# Lecture notes: an antibody Fv against a DUF982 domain-containing protein

The target is a DUF982 domain-containing protein from Labrys; the sequence shown may be one domain of it.

Target sequence: MHVHIWSSPVRLKNGAGQPRIIATTEEAANFLLLNWPIETGEKFVEARRACLDVVNGIRPPDDARQAFIDACEEAGLSVVS

Starting antibody Fv, VH and VL, each numbered sequentially along its chain: VH: QVQLQESGPGLVAPSQSLSITCTVSGFFNDFSADNWVRQPPGKGLEWLGMILFFNGPAYNSALKSRLSISKDNSKSQVFLKMNSLHTDDTARYYCARHTPIEKGYWGQGTTVTVSS VL: DIVLTQSPASLSASVGETVTITCRASGNVGSDLAWYQQKQGKSPQLLVYYAEHLADGVPSRFSGSGSGTQYSLKINSLQPDDFGSYYCQHYNGVTTFGGGTKLEIK

A model of the two together, with the target as the first chain:
Amino acid sequence: MHVHIWSSPVRLKNGAGQPRIIATTEEAANFLLLNWPIETGEKFVEARRACLDVVNGIRPPDDARQAFIDACEEAGLSVVS
Amino acid sequence: QVQLQESGPGLVAPSQSLSITCTVSGFFNDFSADNWVRQPPGKGLEWLGMILFFNGPAYNSALKSRLSISKDNSKSQVFLKMNSLHTDDTARYYCARHTPIEKGYWGQGTTVTVSS
Amino acid sequence: DIVLTQSPASLSASVGETVTITCRASGNVGSDLAWYQQKQGKSPQLLVYYAEHLADGVPSRFSGSGSGTQYSLKINSLQPDDFGSYYCQHYNGVTTFGGGTKLEIK
């Protein structure tokens, strides 16, 4: 099956450990589902929508990448480029 | 109102297979992780596996060779199959659903007894 | 595989006391740790996720804390309804439960 790979990965600071690497829309969606620290937020809603739209072929993969970054900033997660 | 309900066979003979169906309703339309957990009488919780919205299932490594988890989105059902049953597989079996905004909802569980 | 070690395995306390239950992970779980309460004969109920976030409807006298490999659940001003079993769970990768802590009324 095809995964929706991003032009470059997003790296998230993971406490004292190695950065968490998110490189695909599917990985981002699973992170939003399993590992998200808040239940509200406009960027959280948009990130979930963008991931679904990308998987359904409506939007390009990097739209979900940007929406995911925006949601991380809203949730206070540290993106390390 | 959110509901999860497990439906299973009750009594199963050793060496046979277990099949349990979880019927889910009332969740906001979103991606989900669906989990199977068991609890032997008087003992703690043991995670069996889960099925994710985008990925295939993940399993407890100790049980992986005997487990199969699948779903039918059109019926809002999640399925657990466990092969080669042993009496130690006697437990209450739960399904649980987690979505980004509706976290940690469990069914009542169904008891499965593995006995001759 | 990550192993979660809960302590104590059981504990007795009086109404109004404050108790702390701990969960030690064999590796870094990145704050992907939840706490569940299970009363006798009932399904588990989510108390805390992401180490510190209270689930909907959970009283503020419950609190979670910790990071990396060390996590705690604290229950302030114990109420009669709080007696039962408590489990930690990690979900960073393949998930597991701790062995449980039984909290009994003194």

Every structure described here, and every gain, loss or neutral result, is a computational estimate, not a measurement.

## VH N29→D/T99→E/E102→H

For this binder, VH N29→D/T99→E/E102→H is predicted to help binding. N29, in CDR-H1, had no steady target contact; as D29 it forms a salt bridge with target R48. Its neighbor VH D30 gave up its own salt bridge to R48, so the charge pairing moved rather than doubled. In CDR-H3, E99 still only grazed target L33, and H102 made slight contact with L34 and W36, while the unchanged VH I101 gained packing on T40. That extra packing may have contributed, but the three swaps came together and none can be credited alone. All three were carried forward into the template, the running best against which the next variant was judged.

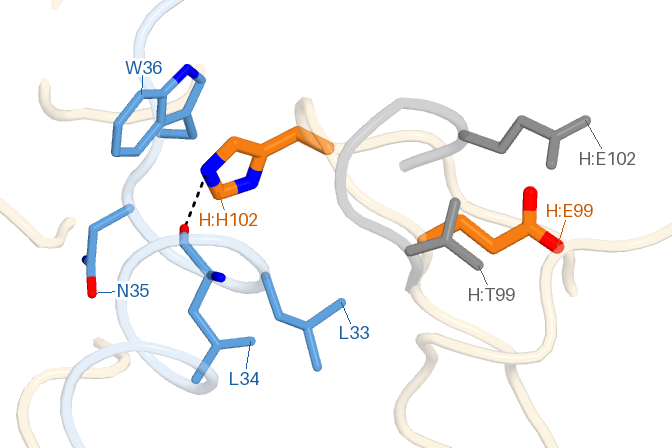
Close-up of VH T99→E and E102→H near target L33, L34, N35 and W36, with the old side chains in gray, the new ones in orange and the target's residues in blue. In every panel, a dashed line is a polar contact in that particular model; the text follows the consensus of the predictions, so the two can differ.

## VL G30→N/N92→D

Note: VL G30→N/N92→D is expected to leave the complex with the target essentially unchanged. Neither residue had a steady contact in the template. N30, in CDR-L1, gained a hydrogen bond to target N14, and D92, in CDR-L3, came only loosely near R20. A polar contact at the edge may add little if it merely replaces contacts with water. The template stayed as it was.

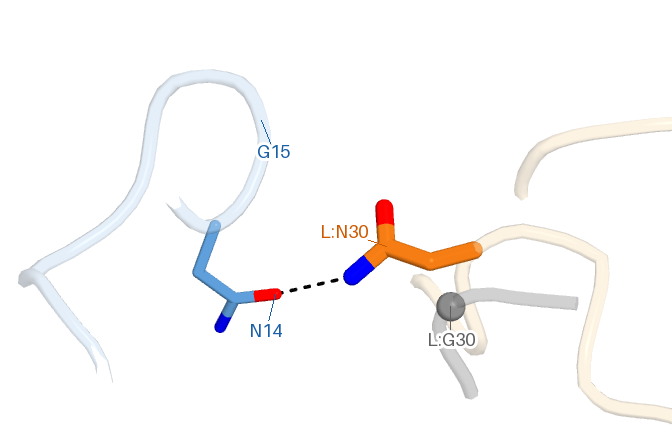
Close-up of VL G30→N, with target N14 and G15.

## VH F31→S/P100→A

Following VH F31→S/P100→A, the complex with the target is predicted to be less stable. F31, in CDR-H1, had packed on target A29, L32, L33, R48 and L52. S31 held R48 through hydrogen bonds from both its backbone and its side chain, but lost A29, L32 and L33. In CDR-H3, A100 kept F44 and lost L33 and R48. The pose also shifted, bringing VH F53 onto A29 and L33. The likely reason for the loss is that two smaller side chains cover less of a greasy surface, though the pair was not separated. The template was kept.

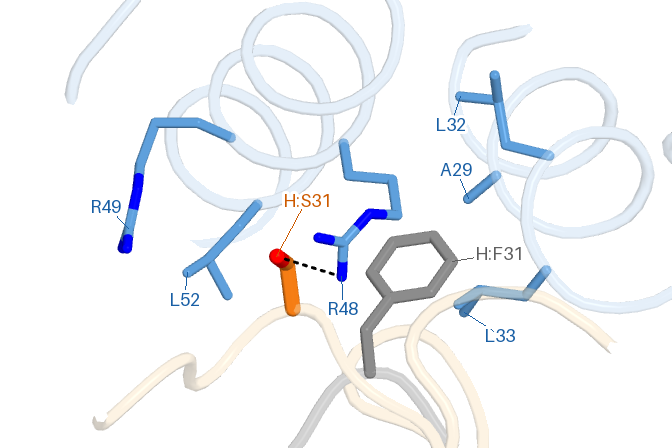
Close-up of VH F31→S, with target A29, L32, L33, R48, R49 and L52.

## VH S32→P/VL G30→N/VL N92→D

VH S32→P/VL G30→N/VL N92→D in the binder is expected to lower affinity for the target greatly. The two VL swaps had already been tried as a pair on this same template, with a neutral predicted result, so the comparison points to S32→P in CDR-H1. Residue 32 itself touched only the edge of target L33 before and after. Its neighbor VH F31, however, lost its packing on A29, L32 and L33. Proline restricts the backbone, which may have disturbed the loop that holds F31. The template was unchanged.

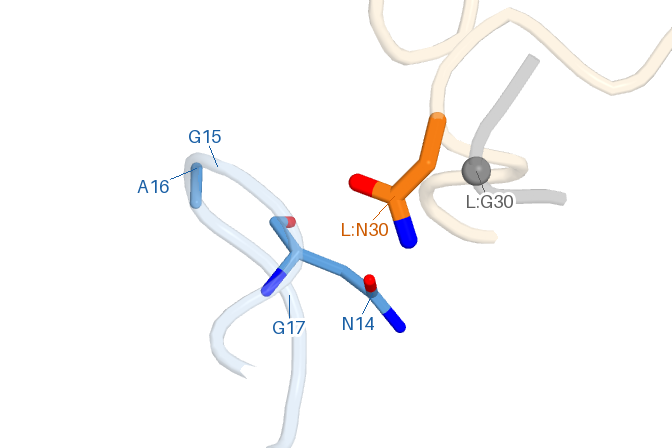
Close-up of VL G30→N, with target N14, G15, A16 and G17.

## VH S32→P/F53→L/I101→P

For this binder, VH S32→P/F53→L/I101→P is predicted to hinder binding. Again P32 made little contact of its own, and VH F31 lost L32 and L33. In CDR-H2, L53 no longer reached target L52. In CDR-H3, I101 had packed on W36, I38, T40 and F44; P101 kept T40 and added E39, but lost the others. Less nonpolar contact is a reasonable explanation, shared among three swaps that this variant cannot rank. The template carried on without them.

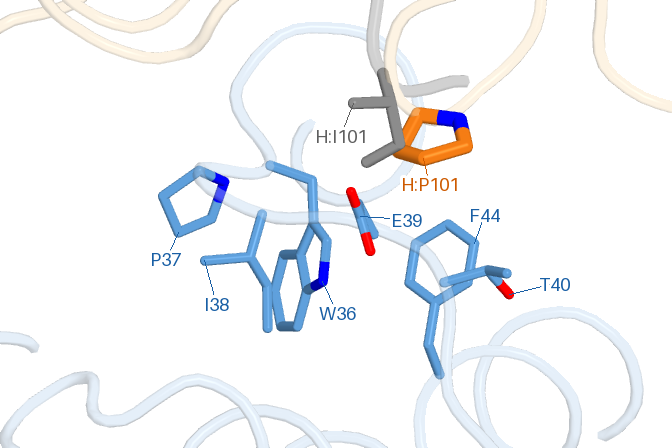
Close-up of VH I101→P, with target W36, P37, I38, E39, T40 and F44.

## VH H98→L/P100→E

Note: VH H98→L/P100→E is expected to weaken the complex with the target. Both residues sit in CDR-H3. H98 had made a side-chain hydrogen bond to the backbone of target L33 and packed on L33 and L34; L98, which cannot form that bond, only grazed L34. E100 gained a salt bridge with R48 but gave up packing on L33 and F44. It seems the new charge pair did not repay what was lost, although the two effects cannot be split. The template was retained.

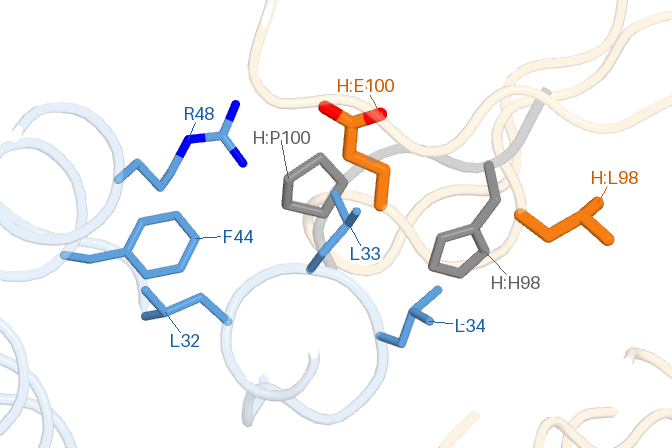
Close-up of VH P100→E and H98→L, with target L32, L33, L34, F44 and R48.

## VH L52→R/N55→P/H98→G

Following VH L52→R/N55→P/H98→G, the complex with the target is predicted to be much less stable. In the template, L52 and N55, both in CDR-H2, made light contacts, while H98 was bonded to the backbone of target L33. The model of the variant was too uncertain for any new contacts to be read. Glycine has no side chain to replace the histidine's bond, and arginine brings charge to a largely nonpolar area; either could matter, but the contacts cannot settle it. The template stood.

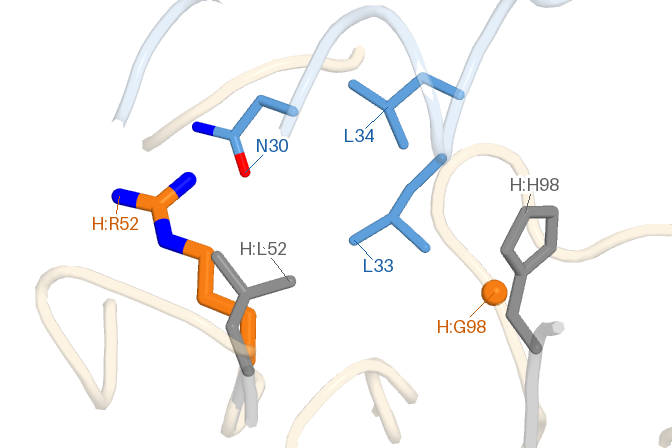
Close-up of VH H98→G and L52→R, with target N30, L33 and L34.

## VH S32→A/F54→L/VL D32→H

VH S32→A/F54→L/VL D32→H in the binder is expected to lower affinity for the target. VH A32 touched L33 as lightly as the serine had. In CDR-H2, F54 had packed on target A29, L52 and V55; the smaller L54 kept only V55. In CDR-L1, D32 lost its salt bridge with R20, while H32 packed on F31 and N35 and bonded to the N35 backbone. The lost salt bridge and the reduced packing are both plausible causes, and neither was isolated. The template did not change.

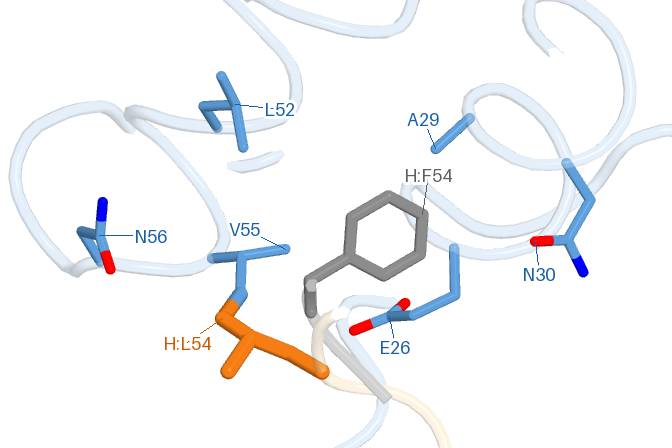
Close-up of VH F54→L, with target E26, A29, N30, L52, V55 and N56.

## VL D32→Y/N92→D

For this binder, VL D32→Y/N92→D is predicted to help binding. D32 had supplied a salt bridge with target R20 and a hydrogen bond to N35. Y32 instead packed on N35 and bonded to its backbone, while D92, in CDR-L3, took over the salt bridge with R20 and also bonded to N35. The pair probably works because the acid is kept, at a new position, while an aromatic ring is added. Both swaps entered the template.

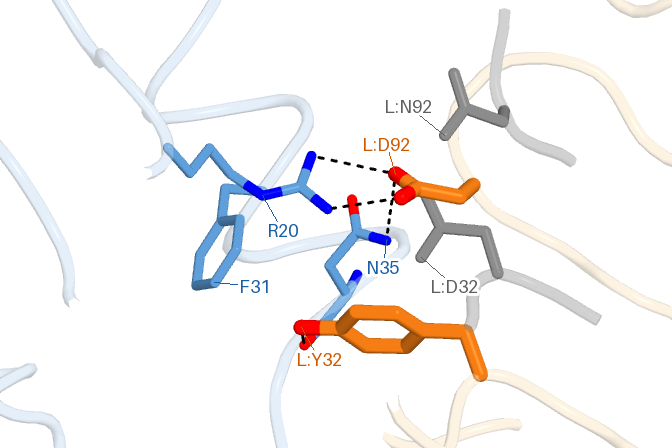
Close-up of VL D32→Y and N92→D, with target R20, F31 and N35.

## VH F31→L/G56→Y

Note: VH F31→L/G56→Y is expected to weaken the complex with the target severely. L31 kept R48, with a backbone hydrogen bond as well as packing, but lost A29, L32, L33 and L52. Y56, in CDR-H2, gained packing on M1. Elsewhere, VH F54 lost A29 and VH H98 lost its bond to the L33 backbone. Leucine is nonpolar but smaller than phenylalanine and has no ring, which may explain the lost coverage; the part played by Y56 is unresolved. Neither swap was kept.

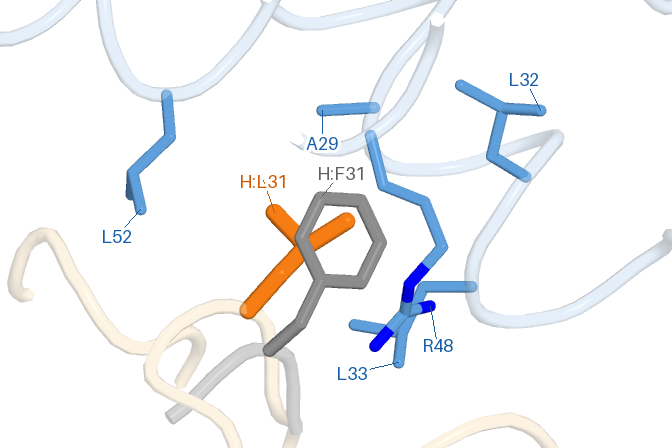
Close-up of VH F31→L, with target A29, L32, L33, R48 and L52.

## VH H98→Y/VL Y91→M

Following VH H98→Y/VL Y91→M, the complex with the target is predicted to be much less stable. Y98 lost the hydrogen bond to the L33 backbone and only skimmed L33 and L34. VL residue 91, in CDR-L3, touched L34 and N35 lightly before and after. VH I101 also lost W36 and T40. The contacts therefore cast more suspicion on H98→Y: the larger tyrosine may not fit where histidine did. The template remained.

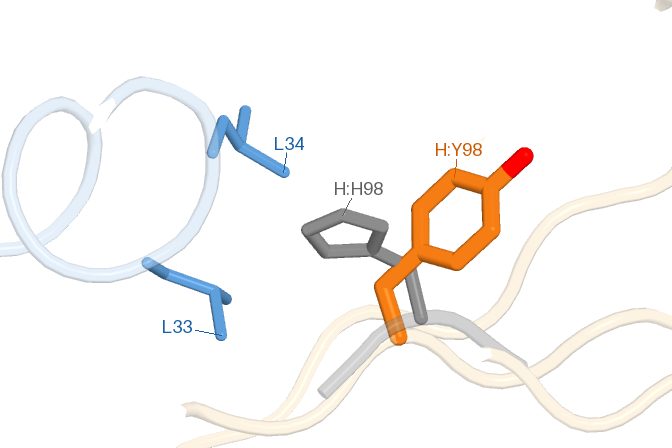
Close-up of VH H98→Y, with target L33 and L34.

## VH F53→L/G56→E

VH F53→L/G56→E in the binder is expected to raise affinity for the target. Both sit in CDR-H2. F53 had packed on target L52; L53 packed on A29, N30 and L33 instead, with a backbone hydrogen bond to N30. E56 had no steady contact, and the glycine before it had only brushed M1. The smaller leucine may settle better among these residues, but E56 came with it and its share is unknown. Both swaps joined the template.

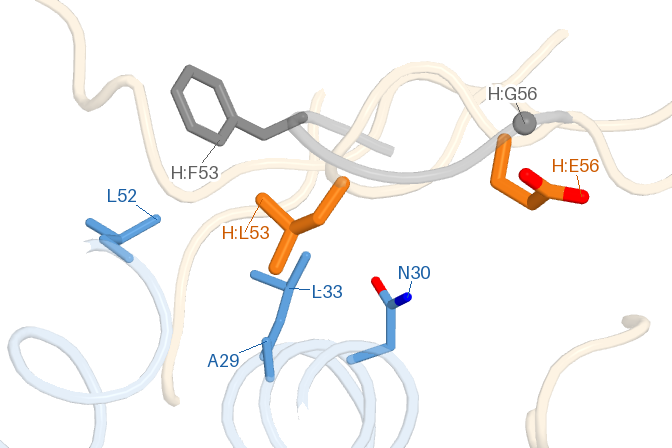
Close-up of VH F53→L and G56→E, with target A29, N30, L33 and L52.

## VH F31→Y/VL Y32→F

For this binder, VH F31→Y/VL Y32→F is predicted to be roughly binding-neutral. VH Y31 kept its packing on A29, L33, R48 and L52 and added a side-chain bond to the A29 backbone, though it lost L32. VL F32 lost its bond to the N35 backbone but packed on F31 and N35. Both positions kept an aromatic ring, which probably preserved most of the packing. The template was left alone.

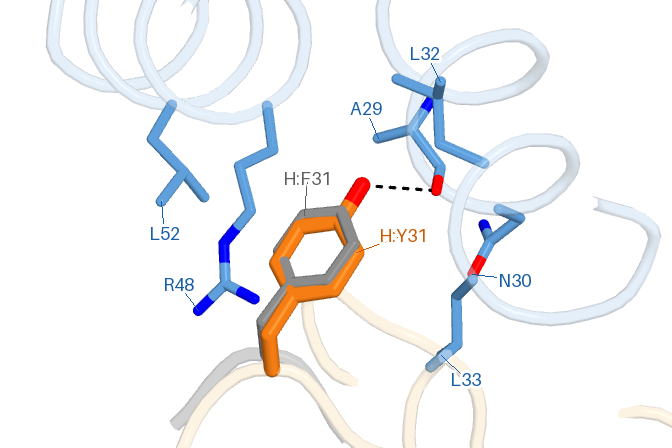
Close-up of VH F31→Y, with target A29, N30, L32, L33, R48 and L52.

## VH F54→S/VL Y32→W/VL Y50→F

Note: VH F54→S/VL Y32→W/VL Y50→F is expected to weaken the complex with the target. VH F54 had packed on M1, E26, A29, L52 and V55; S54 had no steady contact. VL W32 packed on R20, F31 and N35 but lost the bond to the N35 backbone, and F50, in CDR-L2, still packed on P37. The pose shifted too. Replacing a large ring with a small polar group is the likeliest cost, though not an isolated one. The template was kept.

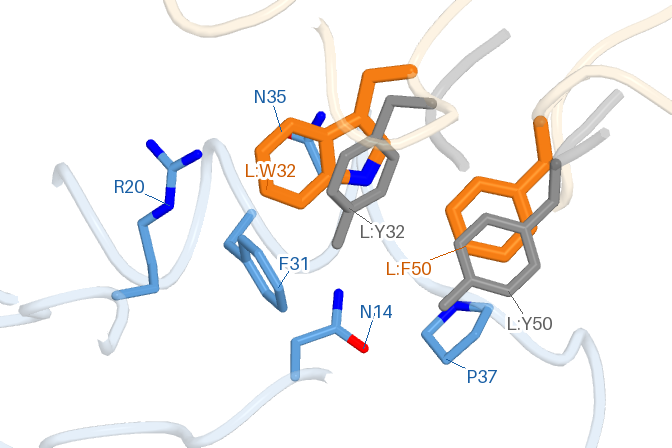
Close-up of VL Y32→W and Y50→F, with target N14, R20, F31, N35 and P37.

## VH P100→S/I101→P

Following VH P100→S/I101→P, the complex with the target is predicted to be less stable. S100 lost its packing on L33 and F44. P101 exchanged W36 and T40 for L34 and N35. Nearby, H98 lost both its bond to the L33 backbone and its packing on L33 and L34. The loss may reflect this wider disruption of CDR-H3; which swap began it is unclear. Neither was carried forward.

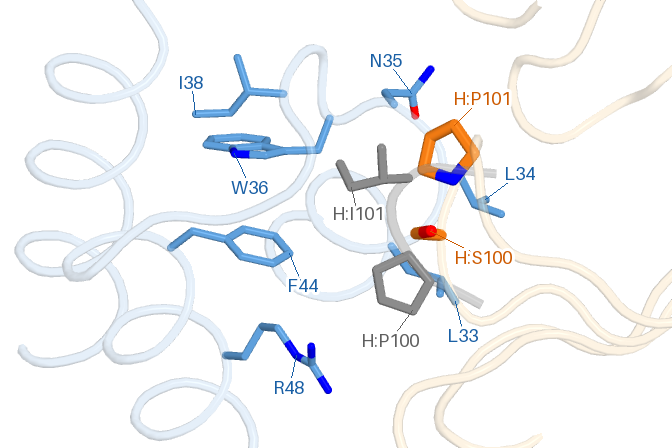
Close-up of VH I101→P and P100→S, with target L33, L34, N35, W36, I38, F44 and R48.

## VH I101→P/VL G93→E

VH I101→P/VL G93→E in the binder is expected to leave affinity for the target about the same. P101 kept T40 and lost W36. VL E93, in CDR-L3, gained a hydrogen bond to N30, while VH L53 lost its own contacts with N30. These gains and losses may roughly cancel. The template was unchanged.

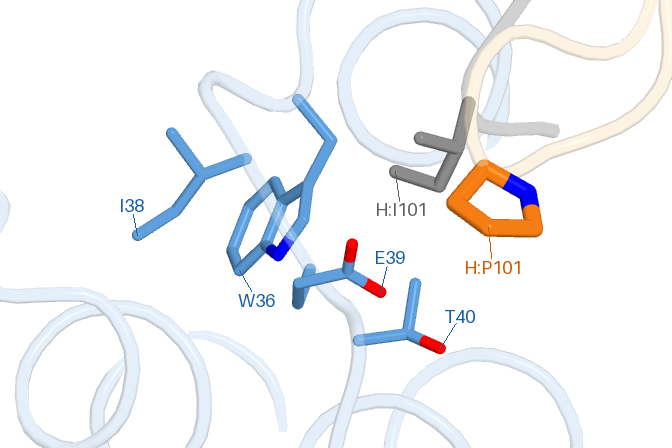
Close-up of VH I101→P, with target W36, I38, E39 and T40.

## VH N55→P/I101→N/VL Y32→L

For this binder, VH N55→P/I101→N/VL Y32→L is predicted to hinder binding. VH residue 55 had no steady contact either way. N101 exchanged packing on W36 and T40 for a hydrogen bond to T40. VL L32 packed on R20, F31 and N35 but lost the bond to the N35 backbone, and VH L53 lost N30. Less nonpolar packing in CDR-H3 may be part of the cause, but three swaps are entangled. The template stayed.

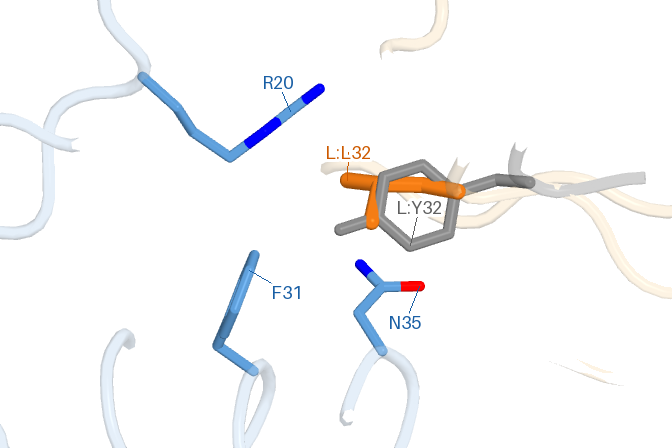
Close-up of VL Y32→L, with target R20, F31 and N35.

## VL G30→N/E52→S

Note: VL G30→N/E52→S is expected to leave the complex with the target nearly unchanged. N30 again bonded to N14, now packing on it as well. Residue 52, in CDR-L2, made no steady contact as glutamate or serine. As before, the added polar contact appears to be worth little. Neither swap was adopted.

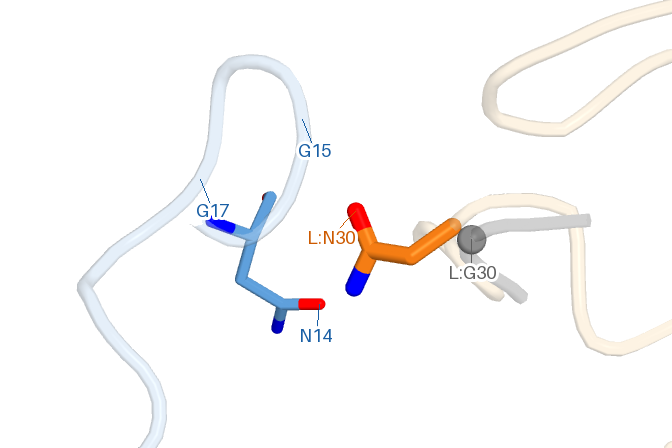
Close-up of VL G30→N, with target N14, G15 and G17.

## The final template

The overall best is the template formed by VH N29→D/T99→E/E102→H, then VL D32→Y/N92→D, then VH F53→L/G56→E. It is predicted to bind far better than the starting design.

Final design, VH and VL: VH: QVQLQESGPGLVAPSQSLSITCTVSGFFDDFSADNWVRQPPGKGLEWLGMILLFNEPAYNSALKSRLSISKDNSKSQVFLKMNSLHTDDTARYYCARHEPIHKGYWGQGTTVTVSS VL: DIVLTQSPASLSASVGETVTITCRASGNVGSYLAWYQQKQGKSPQLLVYYAEHLADGVPSRFSGSGSGTQYSLKINSLQPDDFGSYYCQHYDGVTTFGGGTKLEIK

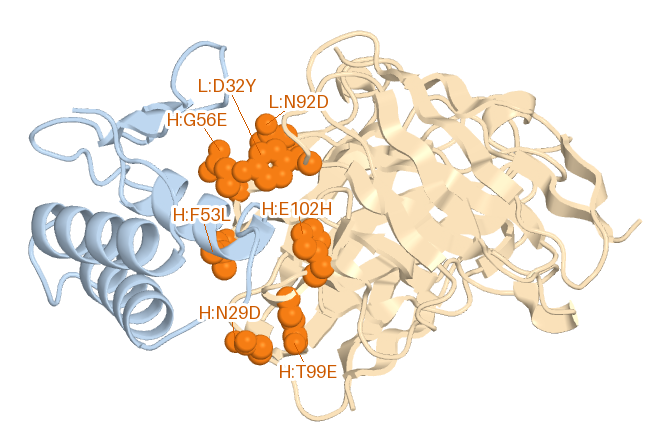
The whole final complex, with the target in pale blue, the binder in pale orange and the side chains that differ from the start shown as orange spheres.

## What this target wants from a binder

The predictions favor a nonpolar VH surface against target A29, L33, L34 and L52, with acids placed to meet the arginines.

At VH 31, they favor an aromatic ring: phenylalanine and tyrosine both held the site, while variants with serine or leucine fared worse. VH 54 also appears to want a large ring, since leucine and serine each lost packing in weaker variants. Leucine at VH 53 suits the final template, although it failed in an earlier combination. VH 98 favors histidine, bonded to the L33 backbone; every variant that replaced it was predicted to be worse, always with other swaps present. Proline at VH 100 is likewise favored over alanine, glutamate or serine, with the same doubt. VH 101 seems more tolerant: proline was neutral in one pairing.

For charge, the favored arrangement puts an acid at VH 29 facing R48 and another at VL 92 facing R20, with tyrosine at VL 32 beside N35. Phenylalanine at VL 32 was also tolerated in its pairing.

The clearest thing to avoid is proline at VH 32, next to the key ring at 31. The predictions also caution against trading buried nonpolar packing for a single polar or charged contact, and suggest expecting little from an added hydrogen bond to N14 at the edge.